A phenylalanine, its aromatic ring set among aliphatic and polar side chains, marked a mostly helical site on the MI domain of human Nucleolar MIF4G domain-containing protein 1. That domain was the target for a series of variants of a 72-residue minibinder.

Target sequence: DIRRNIFCTIMTSEDFLDAFEKLLKLGLKDQQEREIIHVLMDCCLQEKTYNPFYAFLASKFCEYERRFQMTFQFSIWDKFRDLENLPATNFSNLVHLVAHLLKTKSLSLSILKVVEF

Starting binder: MTPDEYAERRRQIEELHEAMMRIARRRQREGGTSVDIPALQAFVRQVYRDVLDLVEEEAEEDAERRRRLGLN

Predicted starting complex, target first:
């Protein structure tokens, strides 16, 4: 299971740079590559309290290739459409993650064009 | 960024900020969470200001570039 492999790689890494390098070494392509972002997002949101590790890792992927940045954008949009249904901890973690990515310019402000409430 | 684009981005930031604040206030009224909602509300307000500053910076950079190119 590719999602399990990605999850284990993240959880056994020493820091976000170690995780980034190991995840790229998996050699994933196309849809499987997008699963990296999906698992990262899920891990971040499921934390009991905000863990900035995931934000640094996400920023590293966004600066590495535009296609990762786009996948984050779509994943974040999906969460925004379901924002009222997120548990409070997931909501808090999501807000912190998005704030980090916007402040570091890892996400373009144009992501706000499609936000509909 | 054109003036129309700037106005649209400001509107979108305001809408996101209001939505996040509304949800945070609802969660505070409901209780039953380990999340420090007042701290989150303060953080959301700070993020709003920071992101607005970035939008204004982008708009000023575009205006300056247009002036240098004579497009005004």
């Amino acid at each position: 299971d590719i999602r399990r492999n990605i999850f284990c790689t993240i959880m056994t890494s020493e820091d976000f740079l170690d995780a980034f390098e190991k995840l790229l070494k998996l050699g994933l392509k196309d849809q499987q590559e997008r699963e990296i972002i999906h698992v990262l997002m899920d891990c971040c949101l499921q934390e009991k309290t905000y863990n900035p590790f995931y934000a640094f890792l996400a920023s590293k992927f966004c600066e590495y290739e535009r296609r990762f940045q786009m996948t984050f954008q779509f994943s974040i949009w999906d969460k925004f459409r379901d924002l009222e249904n997120l548990p409070a901890t997931n909501f808090s973690n999501l807000v912190h993650l998005v704030a980090h990515l916007l402040k570091t310019k890892s996400l373009s402000l144009s992501i706000l064009k499609v936000v509909e409430f | 960024m054109t003036p129309d684009e700037y106005a649209e981005r400001r509107r979108q930031i305001e809408e996101l900020h209001e939505a996040m604040m509304r949800i945070a206030r609802r969660r505070q009224r409901e209780g039953g969470t380990s999340v420090d909602i007042p701290a989150l509300q303060a953080f959301v307000r700070q993020v709003y200001r920071d992101v607005l500053d970035l939008v204004e910076e982008e708009a000023e950079e575009d205006a300056e570039r247009r002036r240098r190119l004579g497009l005004n």

Every structure and outcome here reflected a computational model's picture of the interface, and none came from an experiment. Each step altered the working design, meaning the best variant up to that point. In what follows, residues numbered up to 72 belong to the binder, and those from 80 upward to the target.

Step 1 made Gln12Glu/Ile23Thr in the binder's first helix and Ser34Ala in its loop. The starting binder could not be placed reliably on the target, so the old residues had no assignable partners. The result was a predicted loss, and the changes were dropped. The variant's placement was also uncertain, leaving no structural explanation.

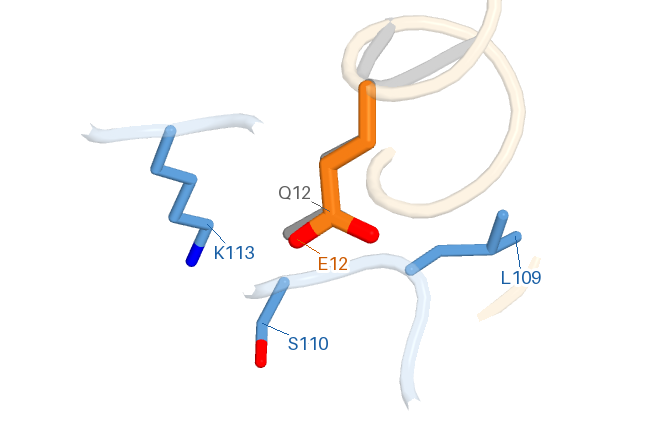
Gln12Glu near target Leu109, Ser110 and Lys113, with the old binder laid onto the new pose (old side chain gray, new one orange, target residues blue). Only one of the repeated predictions is pictured each time, with dashes for its possible hydrogen bonds; the text goes by what most predictions agree on, which may be fewer bonds.

Step 2 combined Arg9Ile/Arg27Val in the first helix with Val35Gly in the loop, again at positions with unknown contacts. A predicted loss followed, and the start remained the working design. With no dependable pose, the cause could not be traced.

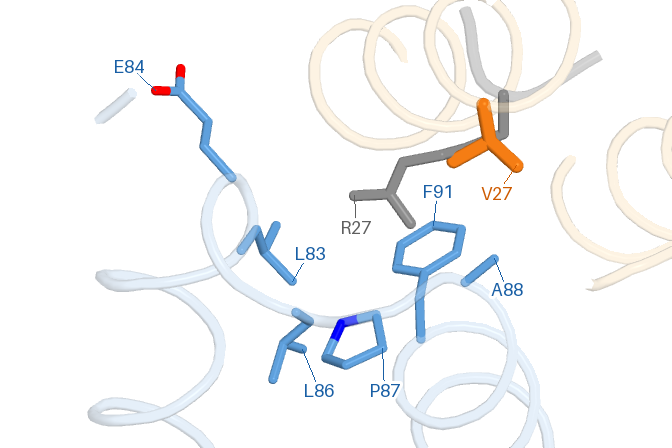
Arg27Val beside target Leu83, Glu84, Ala88 and Phe91.

In step 3, Arg9Leu/Val55Ile changed one residue in each helix, neither with a known partner. The pair was set aside as a predicted loss. The added hydrophobic character had not settled the binder into a trustworthy position.

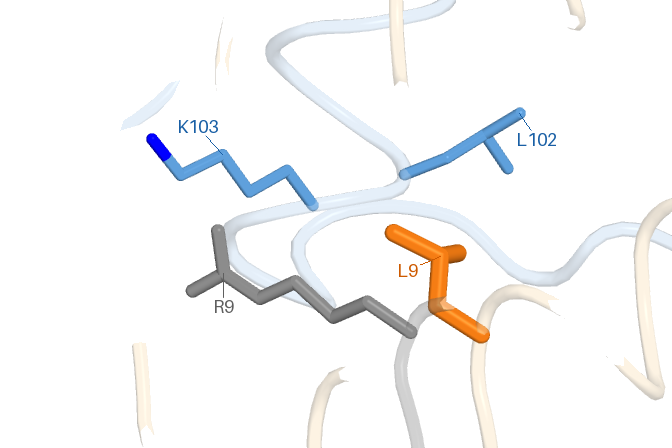
Arg9Leu with target Leu102 and Lys103, the old binder overlaid on the new pose.

Step 4, Gln12Leu/Arg27Met, replaced two polar residues of the first helix whose contacts were likewise undefined. It brought a large predicted gain and became the working design. The binder now had a clear pose, with Leu12 against target Leu112 and Lys113, and Met27 against Ala88 and Phe91. Nonpolar side chains about four turns apart plausibly helped seat the helix along the site, although neither change was tested alone.

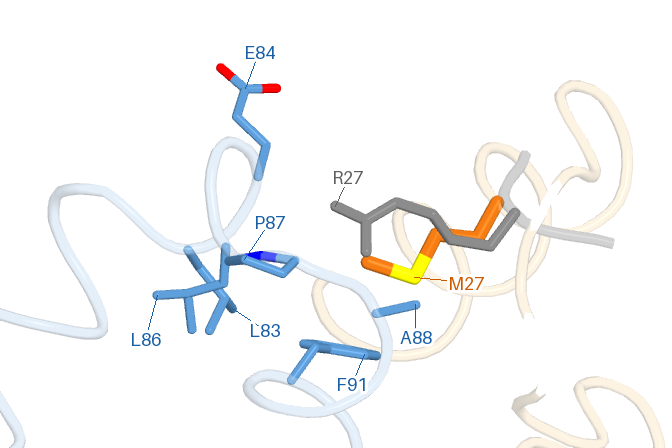
Arg27Met among target Leu83, Pro87, Ala88 and Phe91.

Step 5 introduced Arg9Leu/Val44Ile/Val51Ile. Arg9 had rested on target Leu109, while in the second helix Val44 had grazed Val95 and Val51 had met Leu102. The prediction was essentially unchanged, so none was kept. Leu9 added Leu112, Ile44 reached Phe91 and Ile51 stayed on Leu102, but binder Leu16 left Leu112 and Ala19 left Phe117. Packing may simply have been redistributed.

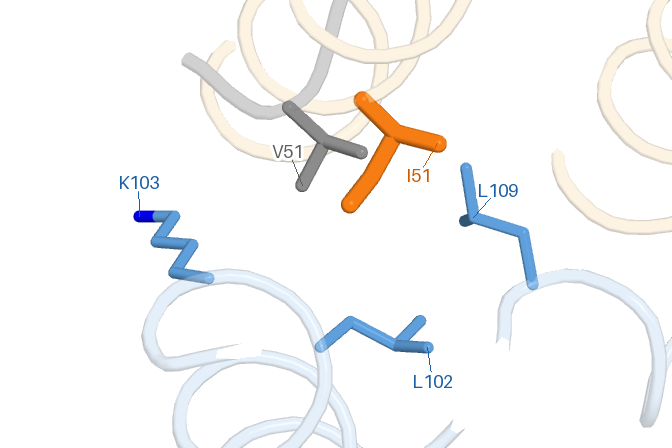
Val51Ile near target Leu102, Lys103 and Leu109.

Arg25Glu/Met27Phe, in the first helix, made up step 6. Arg25 had no lasting partner, whereas Met27 had lain against target Ala88 and Phe91. The variant came out level with the working design, which stayed. Phe27 preserved those contacts and added Pro87, but binder Arg9, Ile13 and Leu16 lost packing around Leu109 and Leu112, perhaps cancelling any benefit from the ring.

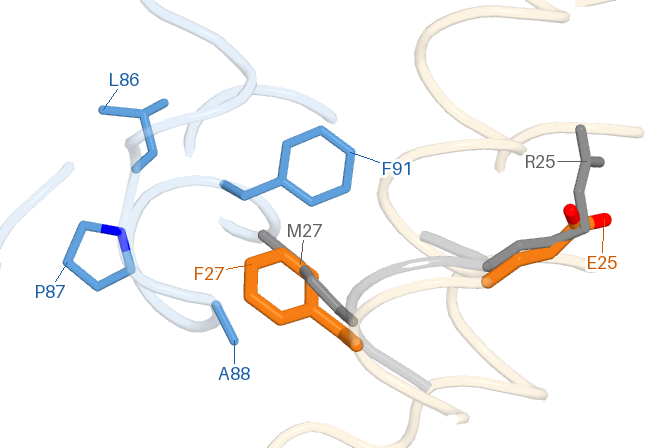
Met27Phe and Arg25Glu with target Leu86, Pro87, Ala88 and Phe91.

Step 7 paired Gly32Glu/Val55Ile. Gly32, in the loop, had made no consistent contact, and Val55 had only brushed target Leu109. This was a predicted gain, and both changes were carried forward. Glu32 lay against Ala88 as binder Thr33 left it, and Ile55 settled on Leu109 as Arg9 withdrew. The longer side chains may have covered these spots better, with the glutamate contributing packing and no salt bridge.

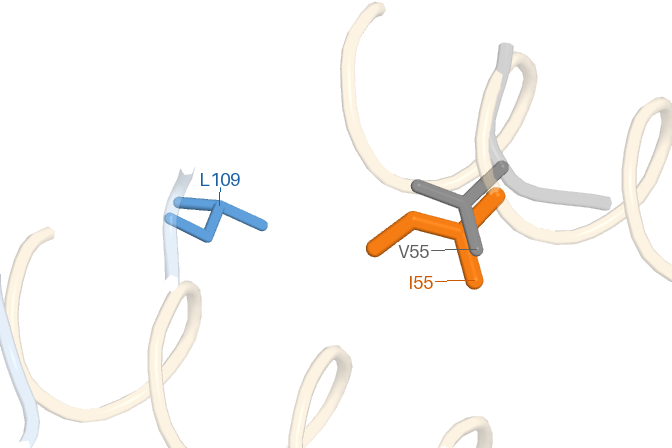
Val55Ile next to target Leu109.

Step 8 applied Val44Ile/Val51Ile, enlarging one valine that had skimmed target Val95 and another that had leaned on Leu102. No appreciable difference was predicted, and the valines were retained. Ile44 still hardly reached Val95. Ile51 picked up Lys103 while binder Leu54 lost it, which suggested an exchange of partners with little net effect.

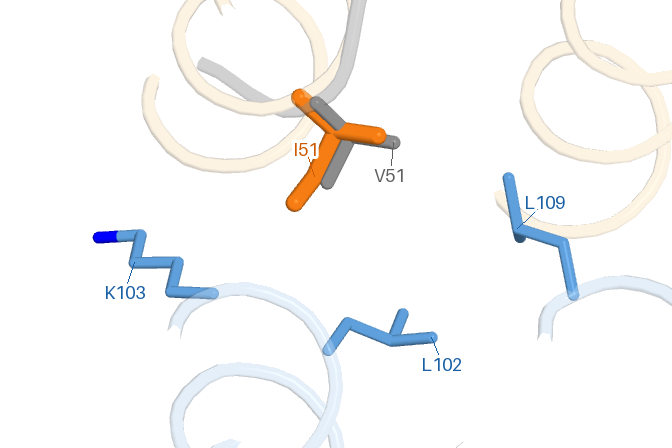
Val51Ile alongside target Leu102, Lys103 and Leu109.

Step 9 made Arg9Leu/Ile13Ala/Val51Ile. Target Leu109 had been touched faintly by Arg9 and more fully by Ile13, while Val51 had sat on Leu102. A slight predicted gain made this the working design. Leu9 spread across Leu109, Leu112 and Lys113, Ile51 bridged Leu102 and Leu112, and Ala13 just grazed Leu112. Binder Leu54 also gained packing and Glu57 formed a salt bridge to Lys105, though some contacts elsewhere lapsed. Shrinking residue 13 may have let its neighbors fit better, but no variant isolated that effect.

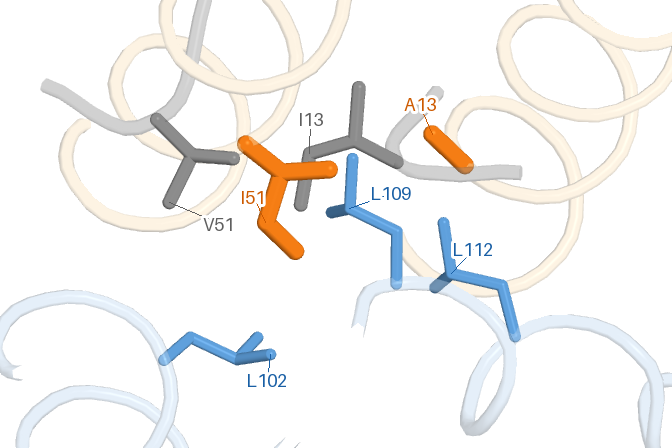
Val51Ile and Ile13Ala with target Leu102, Leu109 and Leu112.

In step 10, Glu15Ala/Phe43Leu removed a first-helix charge at the fringe of target Val115 and a second-helix ring lying on Val95, His96 and Ala99. The prediction held steady, and the changes were not adopted. Ala15 had no regular partner, while Leu43 met the same residues as the ring, so aromatic character seemed dispensable there.

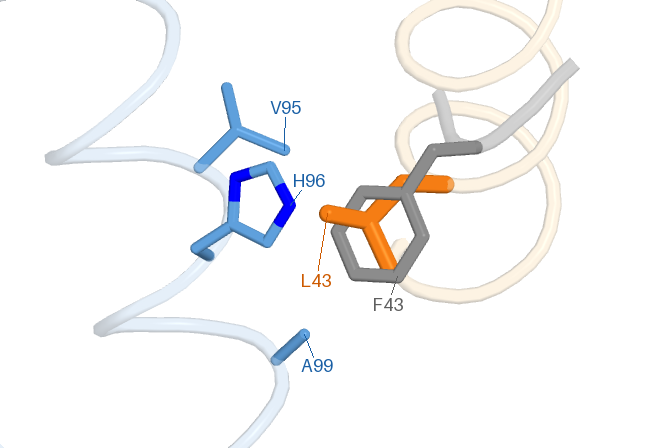
Phe43Leu facing target Val95, His96 and Ala99.

Step 11 put Leu9Met/Arg11Tyr/Met27Tyr into the first helix. Leu9 had covered target Leu109, Leu112 and Lys113, Arg11 had no stable contact, and Met27 had covered Ala88 and Phe91. Neither gain nor loss was predicted, and the working design stood. Met9 kept the same partners and Tyr11 found none. Tyr27 added Pro87 and a hydrogen bond to the Leu86 backbone, which may only have repaid the cost of displacing water.

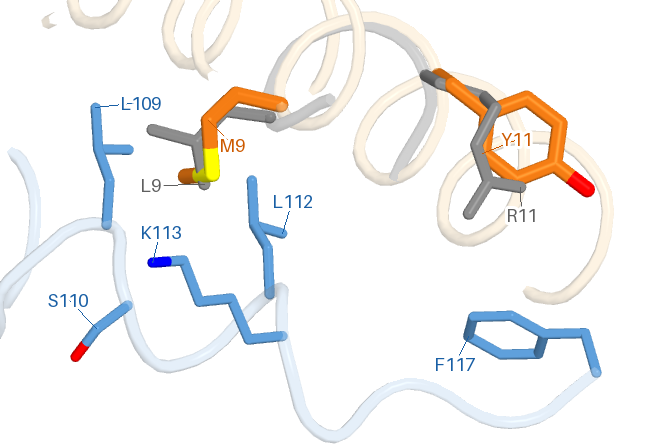
Leu9Met and Arg11Tyr with target Leu109, Leu112, Lys113 and Phe117.

Step 12 was Leu12Asn/Val44Ile. Leu12 had nestled against target Leu112, Lys113 and Val115, and Val44 had lightly touched Val95. The variant ranked about even and was left behind. Asn12 kept Val115 and hydrogen-bonded to the Leu112 backbone, while Ile44 reached Phe91. These contacts possibly made up for lost packing and for a broken salt bridge between binder Asp50 and target Lys103.

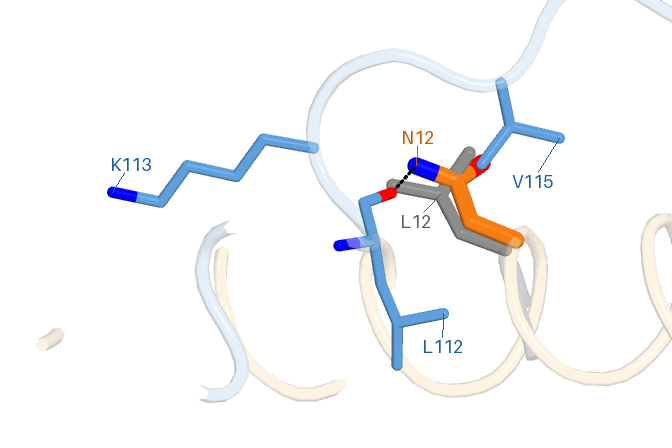
Leu12Asn beside target Leu112, Lys113 and Val115.

Leu16Ser/Ile51Tyr, in step 13, altered both helices, where Leu16 had contacted target Phe80 and Val115 and Ile51 had contacted Leu102 and Leu112. The predicted loss was large, and the pair was rejected. The binder could no longer be positioned with confidence. Serine may have left a hydrophobic patch uncovered, or tyrosine may have been too bulky and polar for the space between the leucines; the effects could not be separated.

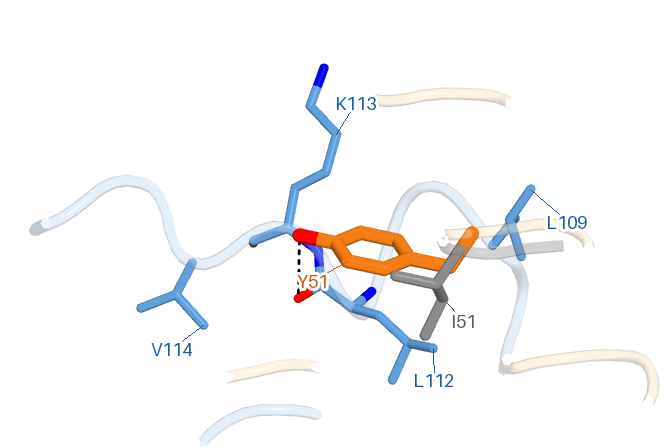
Ile51Tyr with target Leu109, Leu112, Lys113 and Val114, the old binder superimposed on the new pose.

Step 14 placed Leu54Phe/Glu57Asp in the second helix. Leu54 had rested on target Leu102 and Leu109, and Glu57 had paired with Lys105. The outcome was a predicted loss, so both old residues stayed. Phe54 kept the leucine contacts and added Lys105, and Asp57 preserved its salt bridge, but the one from Asp50 to Lys103 disappeared. That bridge had also vanished without penalty in step 12, so a poorer fit of the larger ring or the shorter acid seemed a likelier cause.

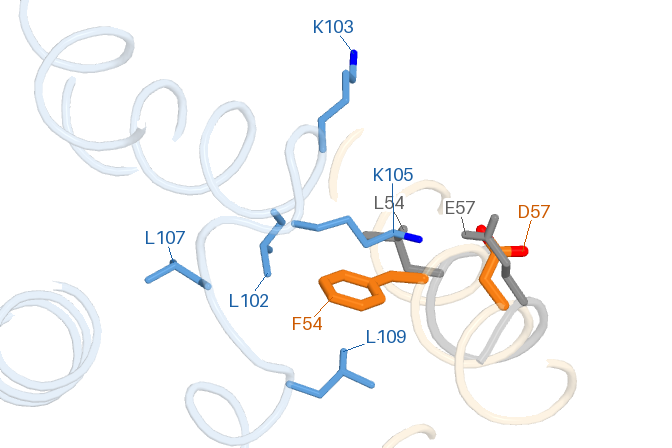
Leu54Phe and Glu57Asp near target Leu102, Lys103, Lys105 and Leu109.

Step 15 combined Arg11Tyr/Ile51Leu/Leu54Ile. Arg11 had lacked a steady partner, Ile51 had touched target Leu102 and Leu112, and Leu54 had touched Leu102 and Leu109. The prediction scarcely moved, and nothing was carried forward. Tyr11 remained unengaged, and Leu51 and Ile54 kept their predecessors' partners. This patch apparently accepted different branching when size and hydrophobicity were conserved.

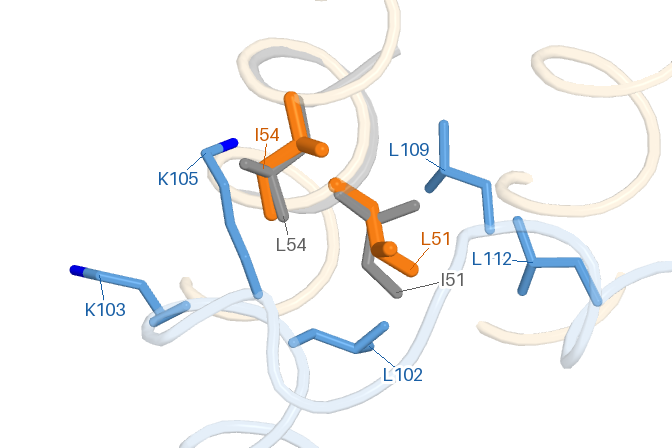
Leu54Ile and Ile51Leu with target Leu102, Leu109 and Leu112.

Step 16 made Met27Ile/Glu32Met, at the first helix and the adjoining loop. Both old residues had touched target Ala88, and Met27 had also reached Phe91. A predicted loss ruled the pair out. Ile27 retained only Ala88, and Met32 made no sustained contact. Losing the loop contact could have mattered, as could placing a β-branched residue in the helix, but the two were not tested apart.

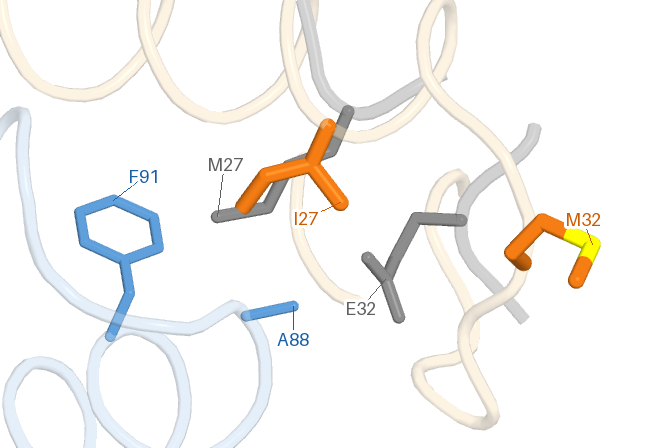
Met27Ile and Glu32Met with target Ala88 and Phe91.

In step 17, Leu16Tyr/Ile23Ser changed the middle of the first helix. Leu16 had lain on target Phe80 and Val115, and Ile23 on Leu83, Glu84 and Phe91. The predicted effect was neutral, leaving the working design in place. Tyr16 kept the leucine's partners and added Leu112, whereas Ser23 held only Phe91. Extra coverage at one position may have balanced reduced coverage at the other.

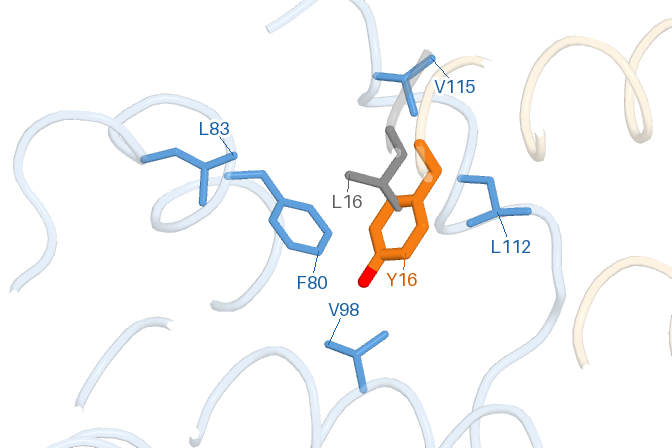
Leu16Tyr among target Phe80, Leu83, Val98, Leu112 and Val115.

Step 18, Ile23Val/Met27Leu, shortened the side chain touching target Leu83, Glu84 and Phe91 and the one touching Ala88 and Phe91. It produced a near tie and was not retained. Val23 kept all the isoleucine's partners, Leu27 lost Phe91, and binder Arg26 gained a salt bridge to Glu84. Contact between residue 27 and Phe91 therefore appeared nonessential, at least in this setting.

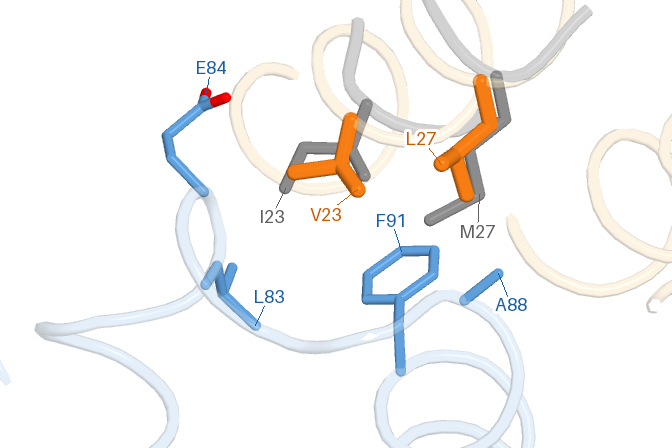
Ile23Val and Met27Leu beside target Leu83, Glu84, Ala88 and Phe91.

Step 19 introduced Leu9Phe/Ile23Val/Leu40Glu. Leu9 had contacted target Leu109, Leu112 and Lys113; Ile23 had met Leu83, Glu84 and Phe91; and Leu40, in the second helix, had pressed on Phe91 and Ser92. The variant was discarded after a large predicted loss. Phe9 and Val23 kept the same partners, while Glu40 hydrogen-bonded to Ser92 but left Phe91. Since Val23 had been tolerated in step 18, a carboxylate in hydrophobic surroundings was the leading suspect, though the bulk of Phe9 could not be excluded.

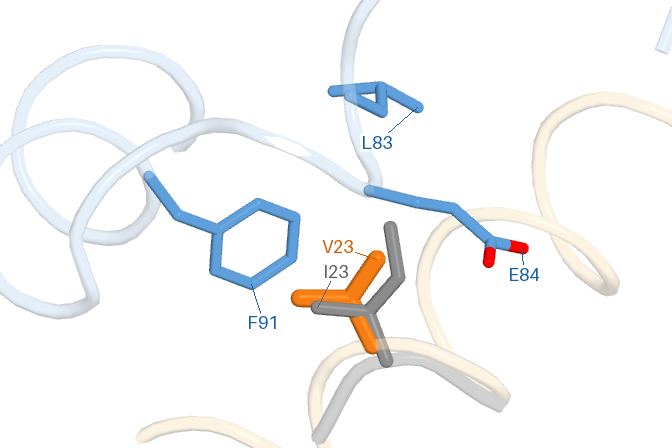
Ile23Val with target Leu83, Glu84 and Phe91.

The best design overall was the one from step 9, with a confidently modelled interface and a large predicted gain over the start. It carried Arg9Leu/Gln12Leu/Ile13Ala/Arg27Met/Gly32Glu/Val51Ile/Val55Ile.

Final binder: MTPDEYAELRRLAEELHEAMMRIARRMQREGETSVDIPALQAFVRQVYRDILDLIEEEAEEDAERRRRLGLN

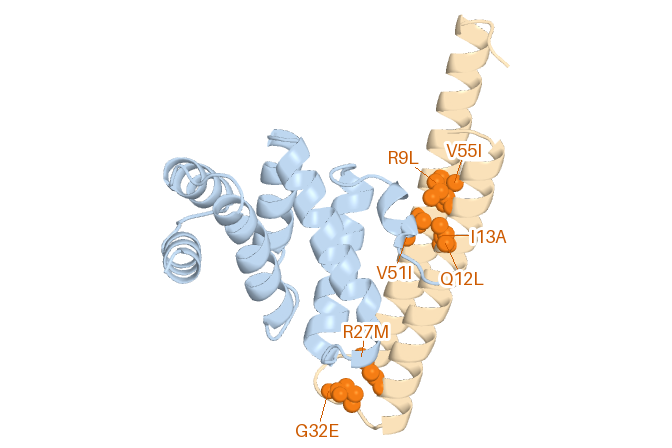
The final complex, with the target pale blue, the binder pale orange and the side chains that differ from the start as orange spheres.

The predictions favored a broad hydrophobic face built from both binder helices. Around target Leu102, Leu109 and Leu112, that meant leucine or methionine at binder position 9, leucine or isoleucine at 51 and 54, and isoleucine at 55, accompanied by alanine at 13. Position 12 took leucine or a hydrogen-bonding asparagine, and position 16 took leucine or tyrosine against Phe80 and Val115.

Around target Ala88 and Phe91, the favored design used Met20, Ile23, Met27 and Leu40, with Glu32 and Val35 contributing from the loop. Position 27 also accepted leucine or an aromatic ring, position 23 tolerated smaller residues in some combinations, and either phenylalanine or leucine at 43 covered Val95, His96 and Ala99. Polar contacts completed the interface, from Arg26 to the Glu84 backbone and from Asp50 and Glu57 to Lys103 and Lys105.

The predictions most strongly disfavored serine at 16 together with tyrosine at 51, and the combination that put glutamate at 40 and phenylalanine at 9. Leu54Phe/Glu57Asp and Met27Ile/Glu32Met were milder liabilities. Because the changes came in groups, these cautions applied to the combinations, but the broad preference was for medium-sized nonpolar side chains over the target's hydrophobic patches, with no clear reward for extra bulk or an added hydrogen bond.